User: The target is an RNA polymerase sigma-70 factor (ECF subfamily) from Nocardioidaceae: MSTANLSDPDLRRLLVRAATGDVEAFLDFYDATCAVTWRLELCRHGHADRAKDAVTRRYVGAWLHAAAQARSGLSARAWLLSLSPDLMPPLAWDDVARVGA

The starting design is a nanobody: AVQLQASGGGFVQPGGSLRLSCAASGFSIRRYTIGWFRQAPGKEREFVSYIFSIFGFSYYEDSVKGRFTISRDNSKNTVYLQMNSLRAEDTATYYCAAGPLFTFSRRESNYQYWGQGTQVTVSS

Co-folded model of the target and the binder:
Amino acid sequence: MSTANLSDPDLRRLLVRAATGDVEAFLDFYDATCAVTWRLELCRHGHADRAKDAVTRRYVGAWLHAAAQARSGLSARAWLLSLSPDLMPPLAWDDVARVGA
Amino acid sequence: AVQLQASGGGFVQPGGSLRLSCAASGFSIRRYTIGWFRQAPGKEREFVSYIFSIFGFSYYEDSVKGRFTISRDNSKNTVYLQMNSLRAEDTATYYCAAGPLFTFSRRESNYQYWGQGTQVTVSS
């Protein structure tokens, strides 16, 4: 619950580990960053379901592109906020669109 | 060992409700996508719903959307499927399964751990 105290170097190390497929490192990163992320998305959308979708897309992006943080020139927190949930397709349509490929 | 246990099935009249449970042991559901599938006699197994347990994001097959609700309780390491407005066509054995984090798939082949099924029978 209260992992919000991780330093930027610690968060960056978690993202390096996540980039290698380390799910536990990614979950630690989520736990340390999720309170701010949820607050921002709830403010942006004003509706829990839309905020949930946006948070999900942001963290899917963070998982898929974790290696990019090190090259970004941003702190891990700033990098996370720089990801665009809108660049991720709706999660449901990806399953349908990729069936039969 | 990773184990999933589906339960809560039973007999119900059309329009009734049931709540299925999928209790996980040997792993944390936070690390996985949990899906529900069902198989009617003589039919192929079909997708019902999945949840990204860490976020609570959920997705449903069109035929159950609005009637079924998937949810999770991470503190109990359990996923639920609340089934409302049940119809005869919902009669099936229901299975829960776990796939990798961020499985975006309705295909059963992308789910690596499977529970034993629980029977749901909706009398016509």
């Amino acid at each position: 619950m209260s992992t919000a105290n991780l330093s930027d170097p610690d968060l960056r190390r978690l993202l390096v580990r996540a980039a290698t497929g380390d799910v536990e490192a990614f979950l630690d990163f989520y736990d340390a960053t999720c309170a701010v992320t949820w607050r921002l998305e709830l403010c942006r959308h004003g509706h829990a379901d839309r905020a949930k979708d946006a948070v999900t897309r942001r963290y899917v992006g963070a998982w898929l592109h974790a290696a990019a943080q090190a090259r970004s020139g941003l702190s891990a927190r700033a990098w996370l906020l720089s990801l665009s949930p809108d660049l991720m397709p709706p999660l449901a349509w990806d399953d349908v669109a990729r069936v039969g490929a | 060992a990773v184990q999933l246990q589906a339960s809560g099935g039973g007999f119900v009249q059309p329009g009734g409700s049931l709540r299925l449970s999928c209790a996980a042991s040997g792993f944390s559901i936070r690390r996985y996508t949990i899906g529900w599938f069902r198989q009617a006699p003589g039919k192929e197994r079909e997708f019902v719903s999945y949840i990204f347990s860490i976020f609570g994001f959920s997705y449903y097959e069109d035929s159950v959307k609005g009637r079924f609700t998937i949810s999770r309780d991470n503190s109990k390491n359990t996923v639920y499927l609340q089934m409302n407005s049940l119809r005869a066509e919902d009669t099936a054995t229901y299975y829960c399964a776990a796939g990798p984090l961020f499985t975006f798939s309705r295909r059963e082949s992308n789910y690596q751990y499977w529970g034993q099924g629980t029977q749901v029978t909706v009398s016509s």

How does it sit on the target?

Advisor: Every structure and outcome here is a computed prediction, not an experimental measurement. Numbering runs sequentially along each chain, without an antibody scheme.

The nanobody rests against a helical surface. In CDR1, R30 and R31 form salt bridges with target D31 and E24. In CDR2, F52, I54, F55 and F57 together cover target L27, Y30, D53, T56 and Y59. In CDR3, L101, F102 and F104 meet a hydrophobic patch of target V23, F26, V60 and W63.

User: What does F55Y/S105R/R106Y do in the first round?

Advisor: It scores below the start. Binder F55 lies against target Y30, T56 and Y59, while the CDR3 positions have no steady partners. The variant has no reliable pose, and although a new hydroxyl may fit poorly at 55, no single change can be blamed.

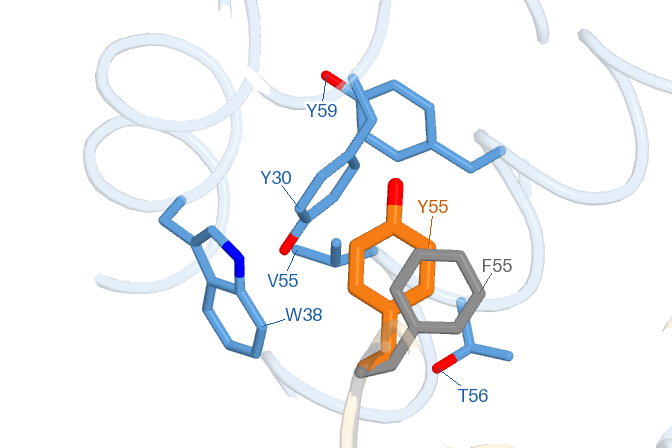
F55Y overlaid on the earlier pose near target Y30, T56 and Y59, with the old side chain gray, the new one orange and target residues blue. The close-ups each come from a single predicted structure, whose polar contacts are dashed; some don't hold up in repeat predictions, and the text doesn't count them.

User: And R31N/L101F/F102N?

Advisor: The predicted effect is negative, and the placement is uncertain. The changes remove the charge that pairs with target E24, add bulk beside target V23 and F26, and take an aromatic ring away from target F26, V60 and W63. Any of these could contribute.

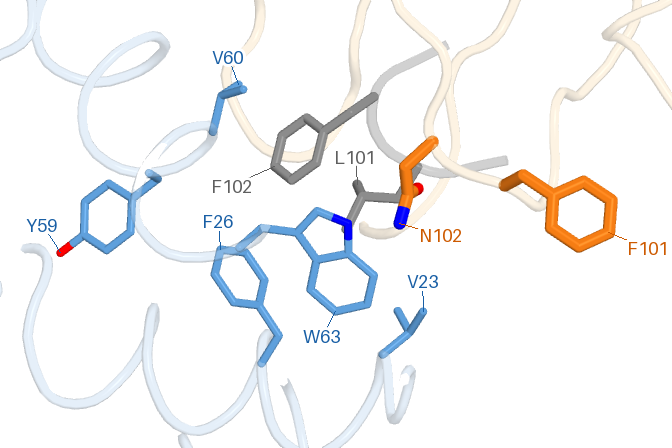
F102N and L101F overlaid on the earlier pose, with target V23, F26, V60 and W63.

User: What about G56R, in CDR2?

Advisor: It scores below the start. The glycine only grazes target K52. Arginine might bring unwelcome positive charge near that lysine, but without a dependable pose this is a guess.

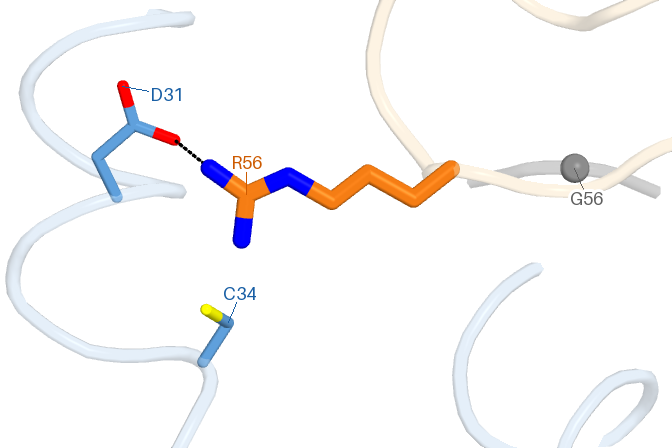
G56R with target D31 and C34.

User: How does I54L fare?

Advisor: It is predicted to destabilize the complex. Binder I54 sits against target L27 and Y30, whereas the leucine variant cannot be placed confidently. The side chains are equal in size but branch differently, so shape may matter here.

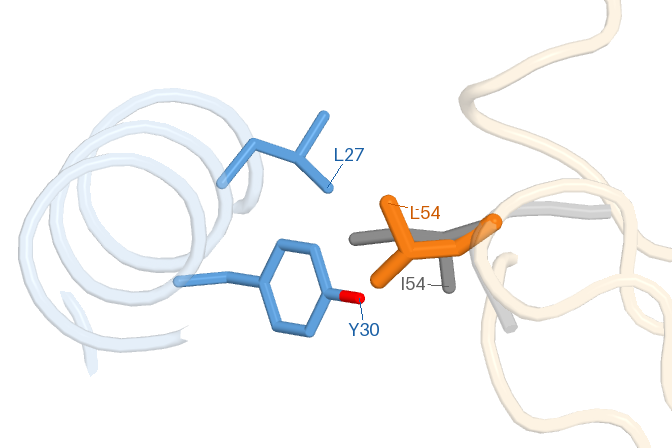
I54L beside target L27 and Y30.

User: And R31I?

Advisor: The predicted effect is negative, with no settled pose. Binder R31 touches target V23 and L27 while pairing with E24. Isoleucine, like the earlier asparagine, cannot form that salt bridge, which suggests the charge is useful.

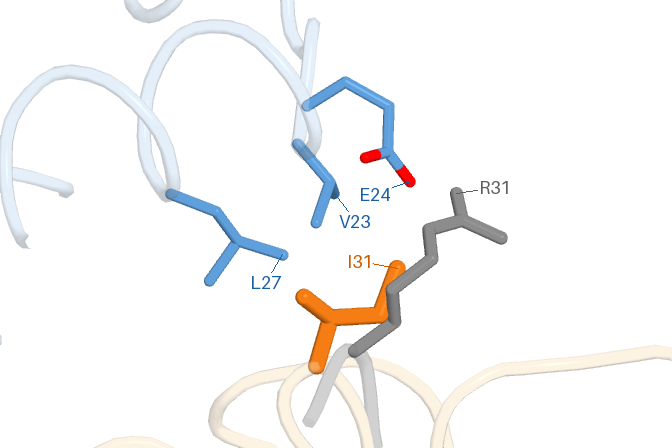
R31I overlaid on the earlier pose, with target V23, E24 and L27.

User: What happens with G56F?

Advisor: It scores about level with the start, which stays the running best. The glancing contact with target K52 goes, and the ring finds no steady partner. Bulk alone therefore seems unlikely to explain the arginine result.

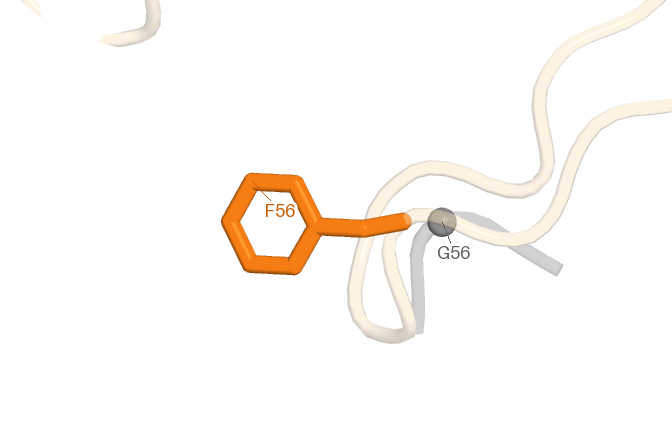
G56F, with no target residue close enough to draw.

User: What about F57D?

Advisor: It is predicted to destabilize the complex. Binder F57 rests on target D53 and T56, and the variant's position is unclear. Aspartate removes the ring's surface and may be repelled by target D53.

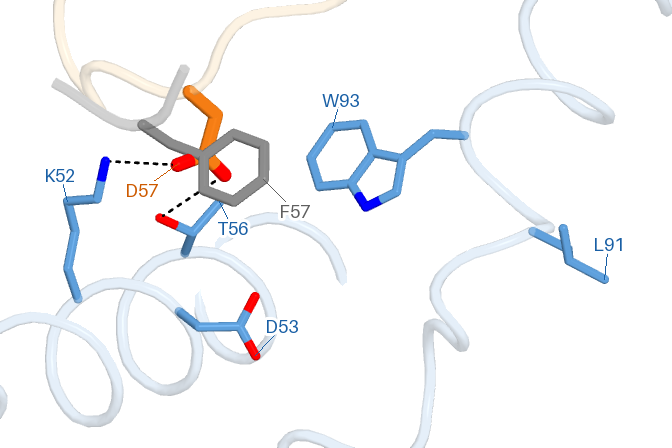
F57D with target K52, D53, T56, L91 and W93.

User: And F57Y?

Advisor: It scores above the start and becomes the running best. Tyrosine keeps the contacts with target D53 and T56. Its hydroxyl may suit these polar neighbors, though the contacts alone do not explain the gain.

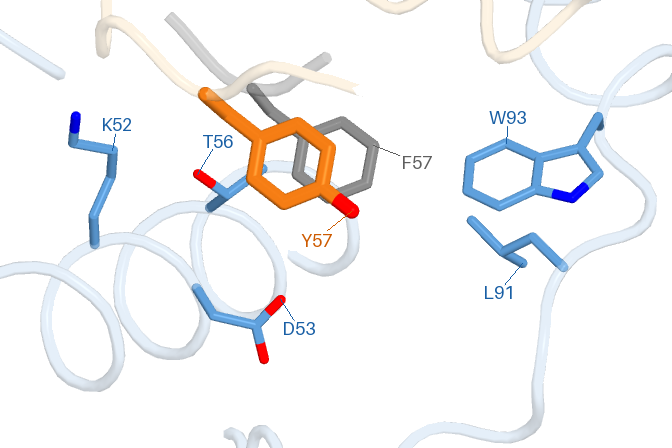
F57Y with target K52, D53, T56, L91 and W93.

User: What does R30S do on that background?

Advisor: It scores far below the running best and yields no trustworthy pose. Short, neutral serine cannot replace arginine's salt bridge to target D31, so that pair probably helps anchor CDR1.

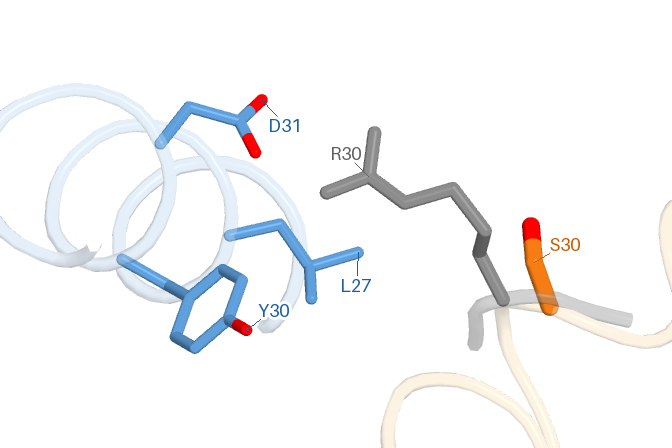
R30S near target L27, Y30 and D31.

User: How about F104M?

Advisor: It is predicted to stabilize the complex and is carried forward. Going into this round, binder F104 contacts target V60, W93 and V96; methionine instead meets L91 in a target loop.

Elsewhere, binder Y50 gains a hydrogen bond to the backbone of target L91, binder Y57 also reaches L91, and binder Y59 meets target A92, while binder L101 loses target V23. The flexible methionine may let the target loop settle against the nanobody.

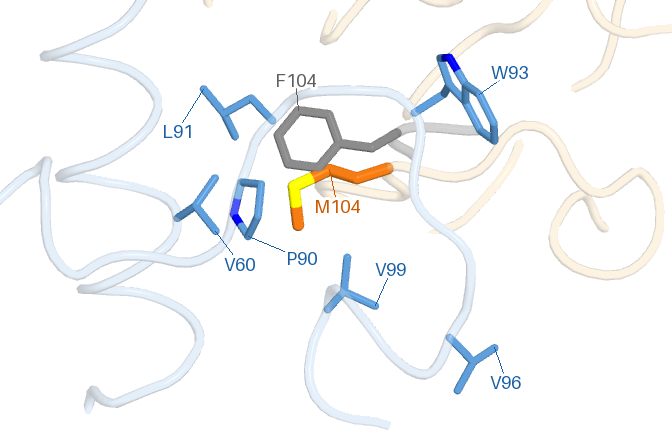
F104M among target V60, L91, W93 and V96.

User: And R107S?

Advisor: The predicted effect is neutral, and the change is not kept. Neither side chain at this CDR3 position holds a lasting contact with the target.

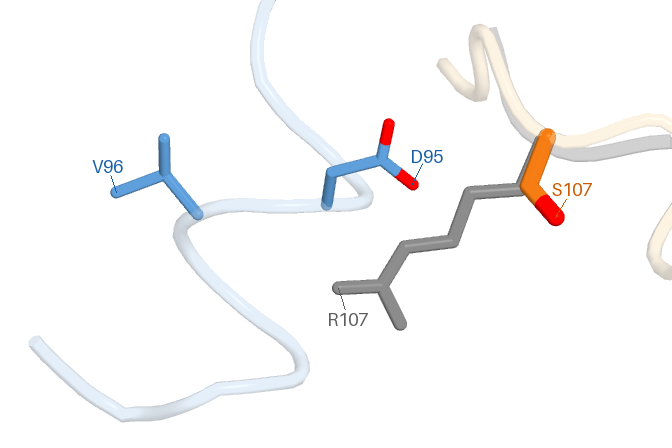
R107S with target D95 and V96.

User: What comes of I54A/P100G/L101I?

Advisor: The predicted effect is positive, making this the running best. Binder L101 touches target F26 and W63; isoleucine keeps both and adds V23 and L27. Alanine at 54 gives up target Y30 and only brushes L27, while position 100 has no steady contact before or after. Fuller coverage of the hydrophobic patch, perhaps helped by a flexible glycine, may outweigh the loss at 54, but the changes cannot be credited separately.

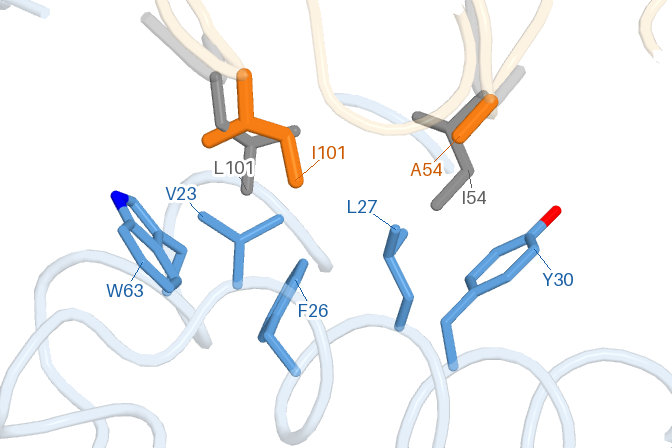
L101I and I54A with target V23, F26, L27, Y30 and W63.

User: What about Y57F/T103I/Q112M?

Advisor: It scores far below the running best, with no reliable placement. Binder Y57 contacts target D53, T56 and L91, while T103 and Q112 in CDR3 have no steady partners. Undoing the favorable tyrosine change plausibly costs something, but the other changes could matter as much.

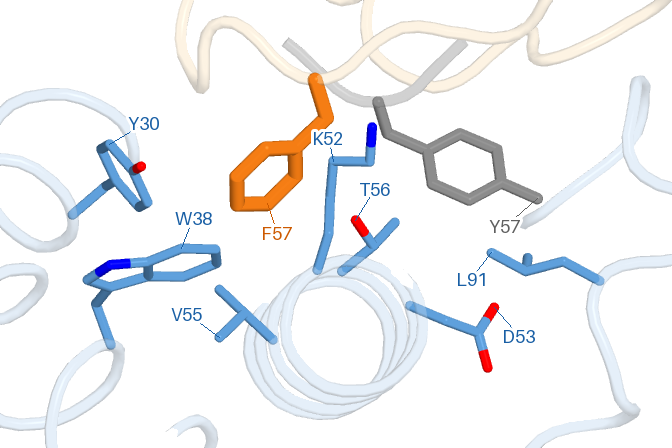
Y57F with nearby target residues including D53, T56 and L91.

User: And G56N/Y57P/S105M?

Advisor: It is predicted to destabilize the complex greatly, leaving the pose unresolved. Binder G56 and S105 only skim target K52 and W93, respectively. Proline removes the ring lying on target D53, T56 and L91 and constrains the CDR2 backbone, making it a plausible but unproven cause.

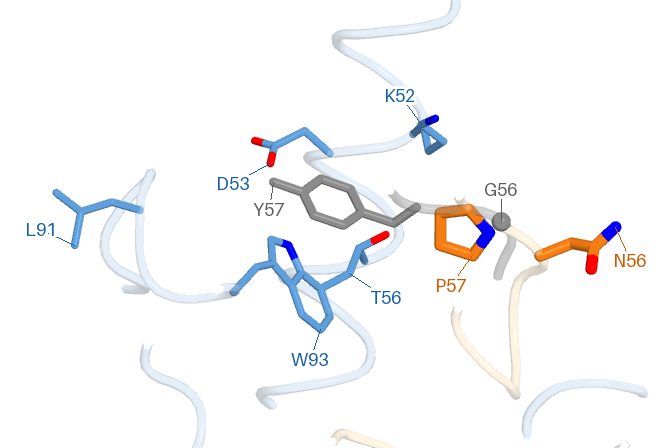
Y57P and G56N with target K52, D53, T56, L91 and W93.

User: How does R106M fare?

Advisor: It scores about the same as the running best and is not adopted. By now binder R106 lies against target W93 and forms a salt bridge with D94. Methionine loses these contacts at no clear cost, so they appear dispensable.

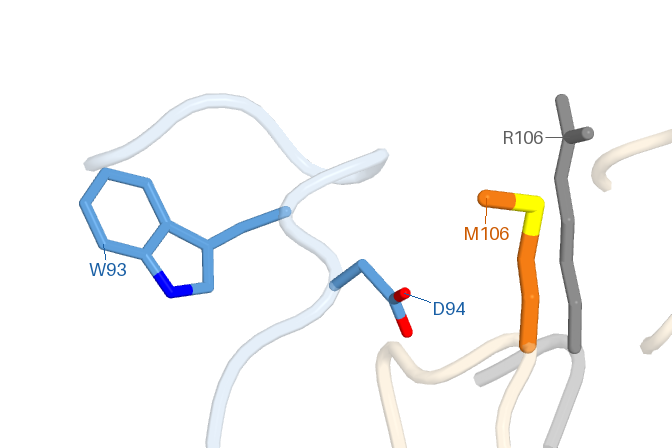
R106M beside target W93 and D94.

User: And T103V?

Advisor: The predicted effect is strongly negative. Threonine has no steady target contact and valine merely grazes target A97, so the contacts do not explain it. The hydroxyl may support CDR3's shape, which would also fit the round containing T103I.

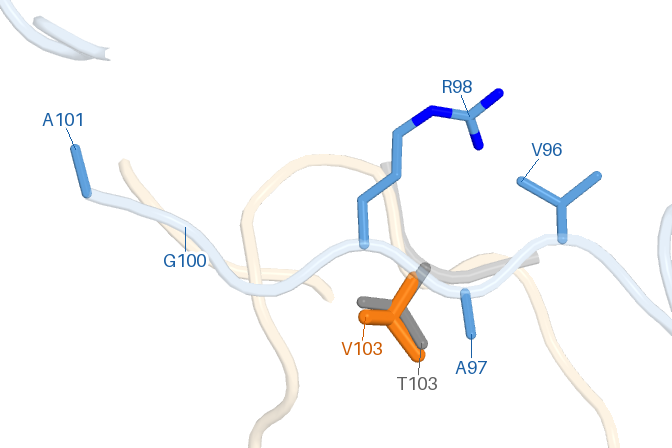
T103V near target V96, A97 and R98.

User: Which design is best overall?

Advisor: The one carrying I54A/F57Y/P100G/L101I/F104M: AVQLQASGGGFVQPGGSLRLSCAASGFSIRRYTIGWFRQAPGKEREFVSYIFSAFGYSYYEDSVKGRFTISRDNSKNTVYLQMNSLRAEDTATYYCAAGGIFTMSRRESNYQYWGQGTQVTVSS

It scores far above the start, and its modelled interface is moderately confident.

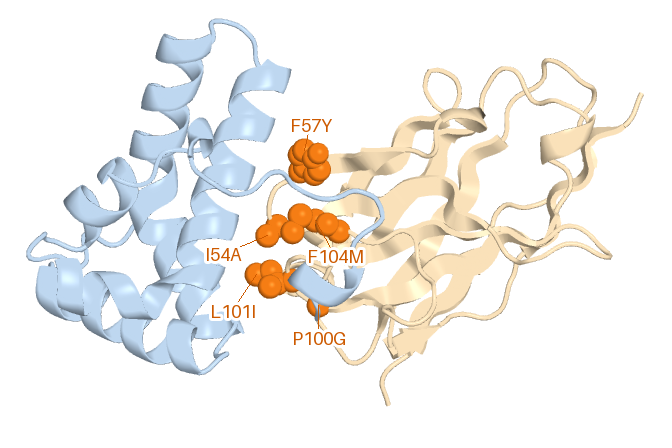
The final complex, with the target pale blue, the binder pale orange and side chains that differ from the start as orange spheres.

User: So what does this target want from a binder?

Advisor: The predictions favor arginines at binder positions 30 and 31, facing target D31 and E24. Beside them, binder F52, F55, I101 and F102 cover the helices with hydrophobic side chains, although no round isolates their contributions. At binder 57, tyrosine is preferred against target D53, T56 and L91. At 104, flexible methionine is favored over phenylalanine by the target loop.

Binder positions 106 and 107 look more tolerant, and 56 accepts phenylalanine. The predictions argue against removing the CDR1 charges, putting leucine at 54, arginine at 56 or aspartate at 57, and making T103 hydrophobic, even though that threonine has no steady contact with the target.